User: The target is 3-deoxy-8-phosphooctulonate synthase from Gammaproteobacteria.

Target sequence: MKVITDVHDDTPLDEVASVVDVLQTPAFLVRQTGFIQRVASMGKPVNIKKGQWIHPADMAPVVEKCRAVGNEDIWLCDRGTSFGFGQLVNYMPGLTIMKETGCKVVMDATHSVQMLGTLNGSTGGDRYHVPAIERAAVAIGIDGLFHGNTSRPR

Starting minibinder: MKTKKEKETERAIELARKARNGELTEKDLEENPDIARAANSTMLSISLDGKIKGPIQIIPEELR

Predicted structure:
Amino acid sequence: MKVITDVHDDTPLDEVASVVDVLQTPAFLVRQTGFIQRVASMGKPVNIKKGQWIHPADMAPVVEKCRAVGNEDIWLCDRGTSFGFGQLVNYMPGLTIMKETGCKVVMDATHSVQMLGTLNGSTGGDRYHVPAIERAAVAIGIDGLFHGNTSRPR
Amino acid sequence: MKTKKEKETERAIELARKARNGELTEKDLEENPDIARAANSTMLSISLDGKIKGPIQIIPEELR
Repeated sequence: MKVITDVHDDTPLDEVASVVDVLQTPAFLVRQTGFIQRVASMGKPVNIKKGQWIHPADMAPVVEKCRAVGNEDIWLCDRGTSFGFGQLVNYMPGLTIMKETGCKVVMDATHSVQMLGTLNGSTGGDRYHVPAIERAAVAIGIDGLFHGNTSRPR
Repeated sequence: MKTKKEKETERAIELARKARNGELTEKDLEENPDIARAANSTMLSISLDGKIKGPIQIIPEELR
């Protein structure tokens, strides 16, 4: 079975890279060149989460950072885009924009329905729409779905 | 003595190794029921904090 894990700046990257198939970078580190290039240089495919505050077209420079260290197996993950305070929205053209980089594109619909810091963030109400969002993303022609999962709502 | 975070990371690394090498036990599956859902998908996501984040499904080219 193939395995992906998210890595952070304090992760024992050599050890983790030896036991997984894909390295995922967190959205809040997307602009950290040293971190991105260190992860991309580990000899594994990388899955780069888009920051919620950046335009999908700004993922092209991030892809070039990975290519600059010899990594051509790059996946871009859309997990929603900031809209005002405490909301994420699905900017559906952003999926096609990121596909124009030549990378595979993955949709994380579960995170894309988060209401940050809201009373409803821990319930099934926001997740009710996830199947419809996933179907829309597939219709656009994305390469994969990240099926969100928690053992307990928070 | 190891911290809770270090213990969680070590467990996640061992679970990842087992999953990748086909060495998962019945106990591992009982303790991590979300792995069974990943059996019908392309890839298992394992967080280093010890949580299973869920499977990634690769969309076949003919369906895109």

Advisor: Every structure and binding change here is a computed prediction, not a measurement.

User: Would a binder mutant with T9R and I13L outcompete the starting design?

Advisor: Yes, it is predicted to, and it becomes the running best. Both edits sit in the first helix. T9 has no steady partner, whereas the longer R9 reaches target P12. L13 keeps isoleucine's contacts with target E15, V16 and V19. The added reach may help, but neither edit is tested alone.

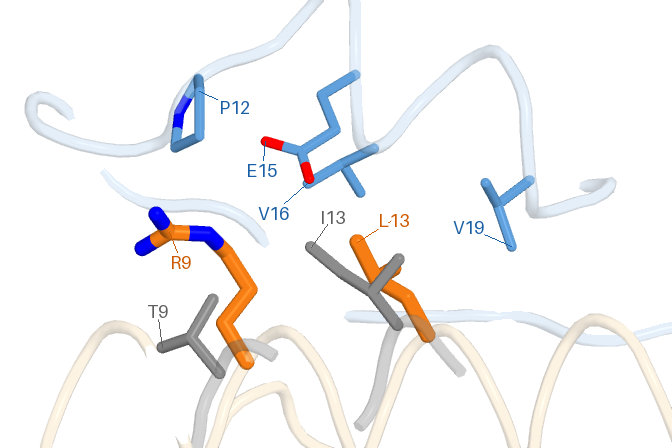
T9R and I13L beside target P12, E15, V16 and V19, with old side chains gray, new ones orange and target residues blue. Only one of the repeated predictions is pictured each time, with dashes for its possible hydrogen bonds; the text goes by what most predictions agree on, which may be fewer bonds.

User: Suppose someone swaps in R17K and R20V. Is that an upgrade?

Advisor: No, the prediction is more of a wash, so the running best stays. In the first helix, V20 keeps target V3 but gives up arginine's contacts with target V19 and V20 and its salt bridge to D21. K17 settles against target V19, perhaps offsetting that loss.

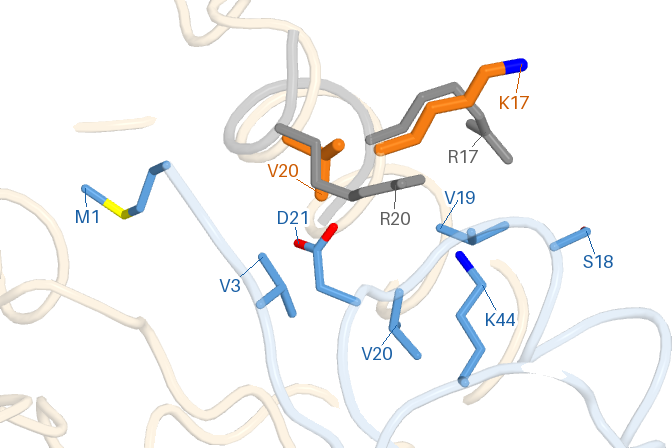
R17K and R20V near target V3, V19 and D21.

User: State whether A16G with L48F is favourable for binding.

Advisor: Strongly unfavourable, as modelled. Binder A16 lies against target V3, and loop residue L48 against target T5, T11 and V16, but the mutant cannot be placed reliably. Glycine may loosen the helix, or phenylalanine may crowd the loop's site.

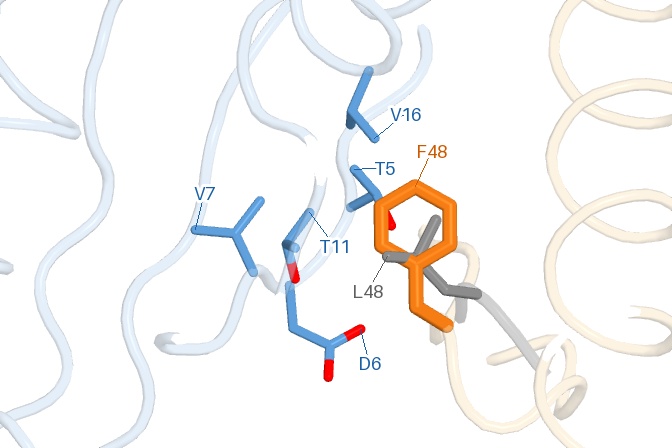
L48F near target T5, T11 and V16.

User: Would K5H with R20W beat the running best?

Advisor: No, it is expected to lose heavily. These first-helix edits remove the salt bridges from K5 to target D10 and from R20 to target D21. Losing both charge pairs could explain it, though no dependable binding arrangement emerges.

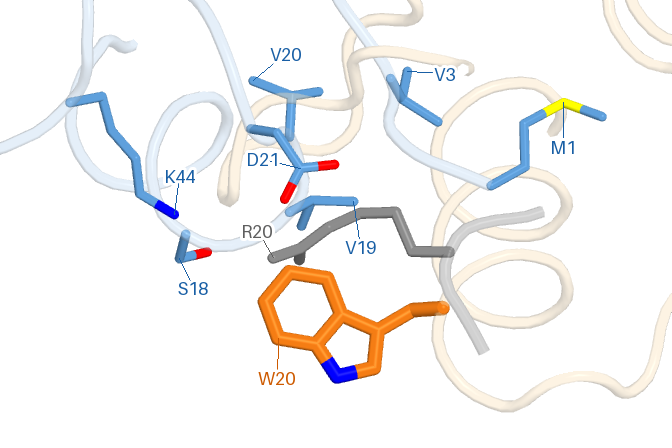
R20W, overlaid on the earlier design's pose, near target V3, V19 and D21.

User: Would swapping in A16Y and R20E be an upgrade?

Advisor: No, a large predicted downgrade, with the binder's position left uncertain. Tyrosine may be too bulky where alanine meets target V3, and glutamate could repel target D21, which arginine attracts.

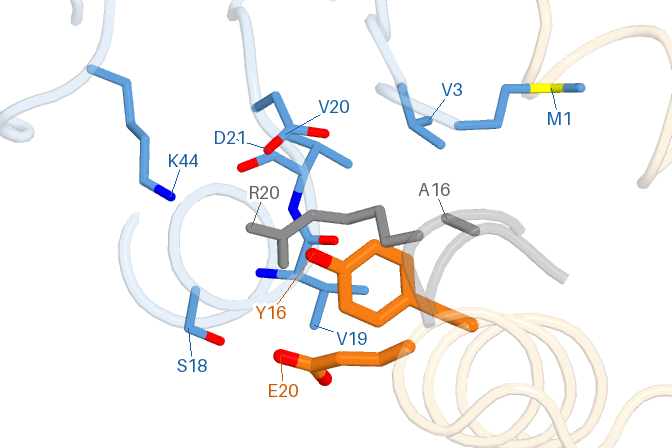
A16Y and R20E, overlaid on the earlier design's pose, near target V3 and D21.

User: Is M43Q with L48Y favourable or unfavourable?

Advisor: Unfavourable, by prediction. M43, in the binder's first strand, nestles among target K2, V3, I4, V22 and W75, a largely nonpolar patch that may suit glutamine poorly. Tyrosine also enlarges the side chain facing target V16. Without a trustworthy model of this complex, either could be responsible.

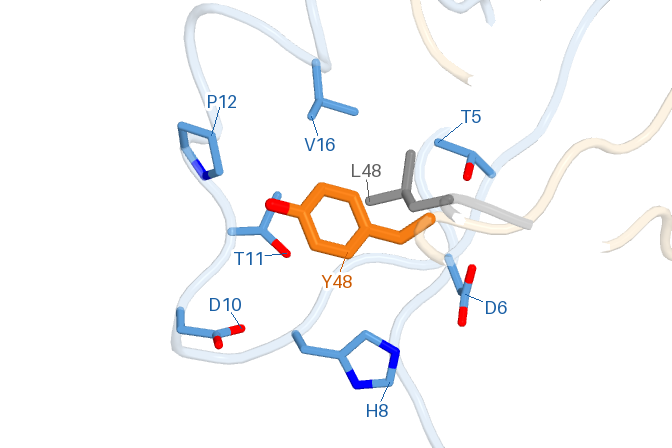
L48Y near target T5, T11 and V16.

User: Would a mutant with A19N and L44A outcompete the running best?

Advisor: No, it is predicted to lose, and how it would sit is unclear. Binder A19 hydrogen-bonds to target M1, and L44 to target K2 and I4, all through the backbone. Alanine could keep such bonds, but probably sacrifices leucine's packing against M1, while asparagine may weaken the helix.

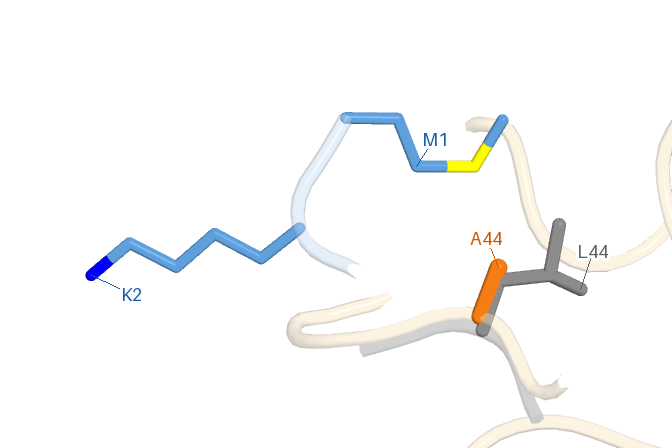
L44A beside target M1 and K2.

User: Suppose R20L and R64W go in. Is that an upgrade?

Advisor: No, a steep downgrade in the model. R20 pairs with target D21, and R64, at the binder's tail, with target D143. Neutral replacements cannot form those salt bridges, and no convincing docking remains. Since the mutant containing R20V holds level, losing the D21 bridge is probably not the whole explanation.

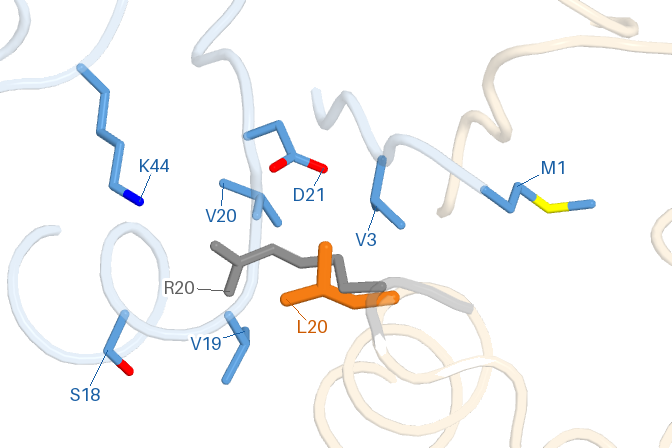
R20L near target V3, V19 and D21.

User: State whether D34E with P55S is favourable.

Advisor: Strongly favourable in the prediction, and both edits join the running best. In the second strand, S55 keeps the backbone hydrogen bonding to target H147 but drops proline's packing against it. Position 34, in the third helix, has no steady partner before or after. The contacts do not explain the gain, though serine restores a backbone NH and may let the strand pair more comfortably.

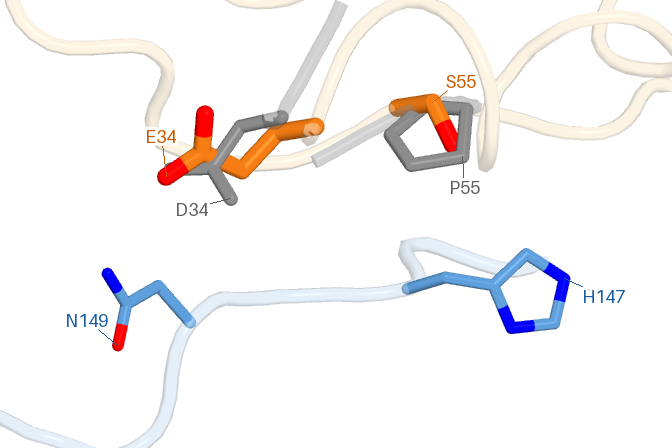
P55S and D34E near target H147 and N149.

User: Would A16S with L48D win out over the running best?

Advisor: No, it is expected to fall far behind. S16 still meets target V3, as alanine does. D48, however, trades leucine's packing against target T5 and V16 for glancing contact with T5, D6 and H8. A carboxylate probably fits badly on a partly nonpolar surface near acidic D6, although serine may also cost something.

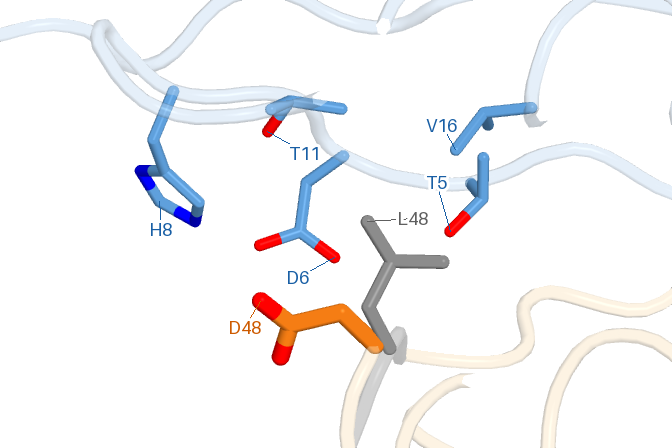
L48D near target T5, D6, H8 and V16.

User: Would introducing S45P and S55P be an upgrade?

Advisor: No, a large computed downgrade. In the first strand, position 45 shifts from target F146 to I4. P55 regains its packing against target H147, while binder K53 loses its backbone hydrogen bond to target N149. Proline's rigid ring and missing NH plausibly disturb either strand.

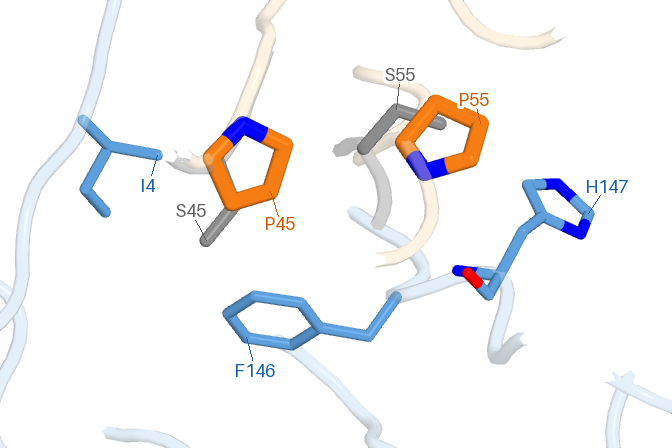
S45P and S55P near target I4, F146 and H147.

User: Is A16M with T42D favourable or unfavourable?

Advisor: Favourable, as modelled, making this the running best. M16 keeps alanine's contact with target V3 and extends to T5, while position 42, in the first strand, only grazes target M1 and K2 either way. Flexible methionine may fill spare room, although binder I46 and L48 give up their packing against V3 and T5 respectively, and T42D could contribute too.

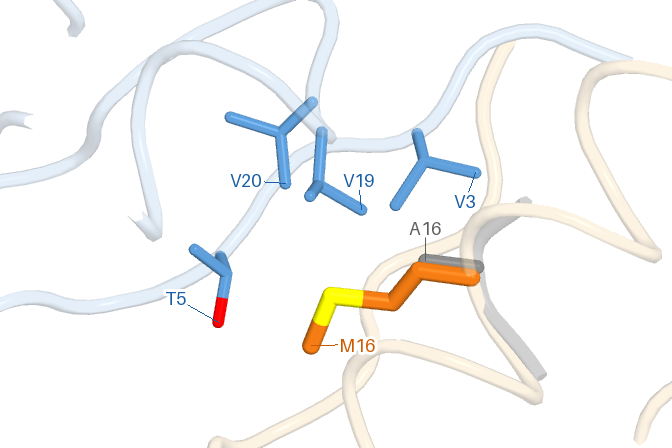
A16M among target V3, T5, V19 and V20.

User: Would a mutant with R9I and S55V outcompete the running best?

Advisor: No, the prediction has it losing. I9 touches target P12 as arginine does, and V55 keeps the backbone bonding to target H147 while adding packing there. These contacts offer no clear cause.

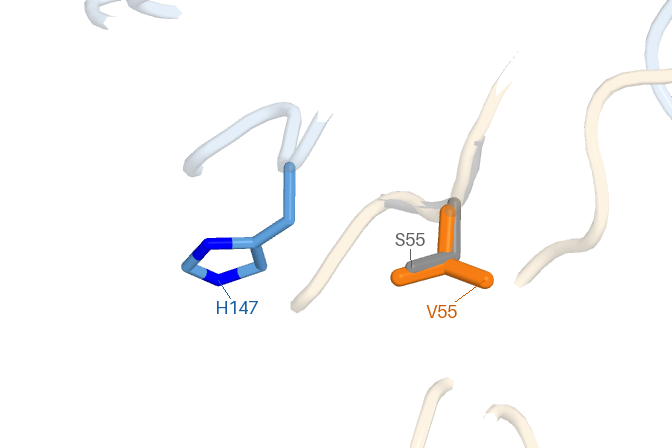
S55V beside target H147.

User: Suppose someone swaps in K5E and L44F. An upgrade?

Advisor: No, a predicted downgrade. E5 loses lysine's salt bridge to target D10 and finds no steady replacement. F44 preserves leucine's contact with target M1 and the backbone bonds to K2 and I4. The charge reversal is an obvious suspect, but phenylalanine may share the blame.

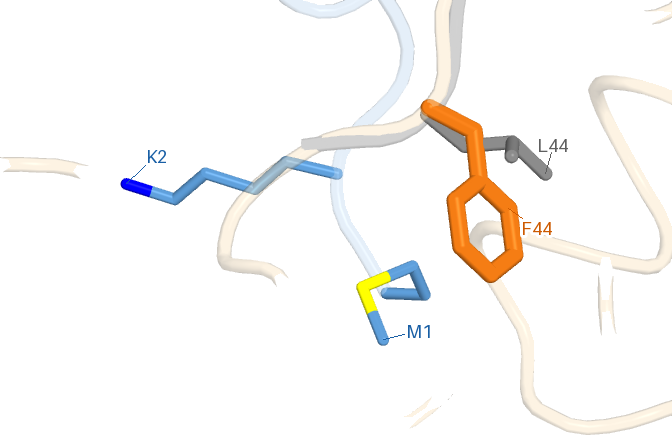
L44F beside target M1 and K2.

User: State whether M16S with G54Q is favourable.

Advisor: Unfavourable, according to the model. S16 merely brushes the target where methionine rests against V3 and T5. In the second strand, Q54 turns glycine's faint contacts into packing against target F146 and H147, and hydrogen-bonds to target D108. Yet binder I52 loses its bond to target N149, and I56 its contact with target I4. Lost nonpolar bulk or a disturbed strand may outweigh the additions.

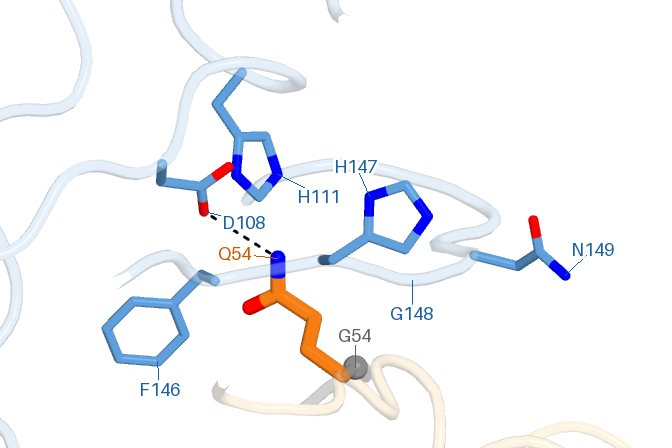
G54Q near target D108, F146 and H147.

User: Would L44F with L48M beat the running best?

Advisor: No, it is expected to lose. F44 again keeps leucine's contacts, while M48 holds target V16 and exchanges T11 for T5. Binder R20 also slips off target V3 and V19. That rearrangement may matter, but neither edit is isolated.

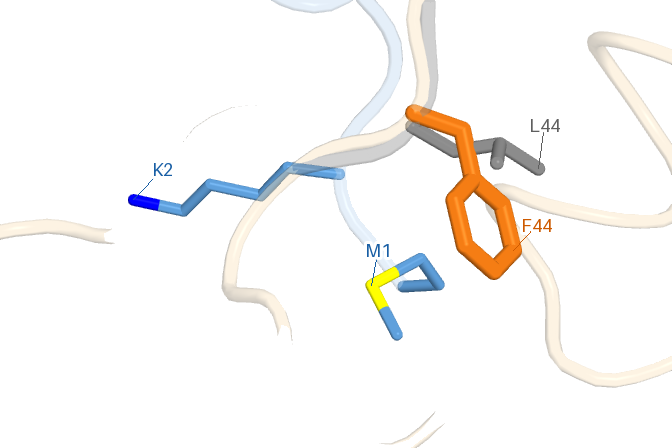
L44F next to target M1 and K2.

User: Which design comes out best, and what does this target want from a binder?

Advisor: The best carries T9R, I13L, A16M, D34E, T42D and P55S, and is predicted to bind far better than the start.

Final sequence: MKTKKEKERERALELMRKARNGELTEKDLEENPEIARAANSDMLSISLDGKIKGSIQIIPEELR

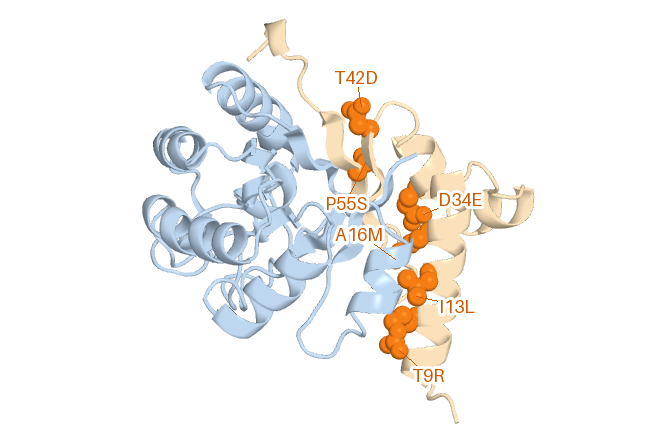
The whole final complex, with the target pale blue, the binder pale orange and side chains that differ from the start as orange spheres.

The predictions favour two binder strands that pair with the target's backbone: L44 and I46 along target K2 to T5, and K53, S55, Q57 and the following I59 along target D143 to N149. Serine is preferred at binder position 55, where mutants with proline or valine do worse.

Around those strands, they favour nonpolar, nonaromatic binder side chains: L13 against target V16 and V19, M16 against V3 and T5, M43 against V3, I4 and V22, L44 against M1, and L48 against T11 and V16. Binder K5, R20 and R64 supply positive partners for target D10, D21 and D143, though the R20 bridge appears dispensable in one mutant. Binder R9 adds reach to target P12.

The predictions disfavour proline in the binder's strands, aromatic residues at 16, 20, 44 or 48, glycine or serine at 16, and acidic residues at 5, 20 or 48. Because every mutant combines edits, each single-position preference remains an inference.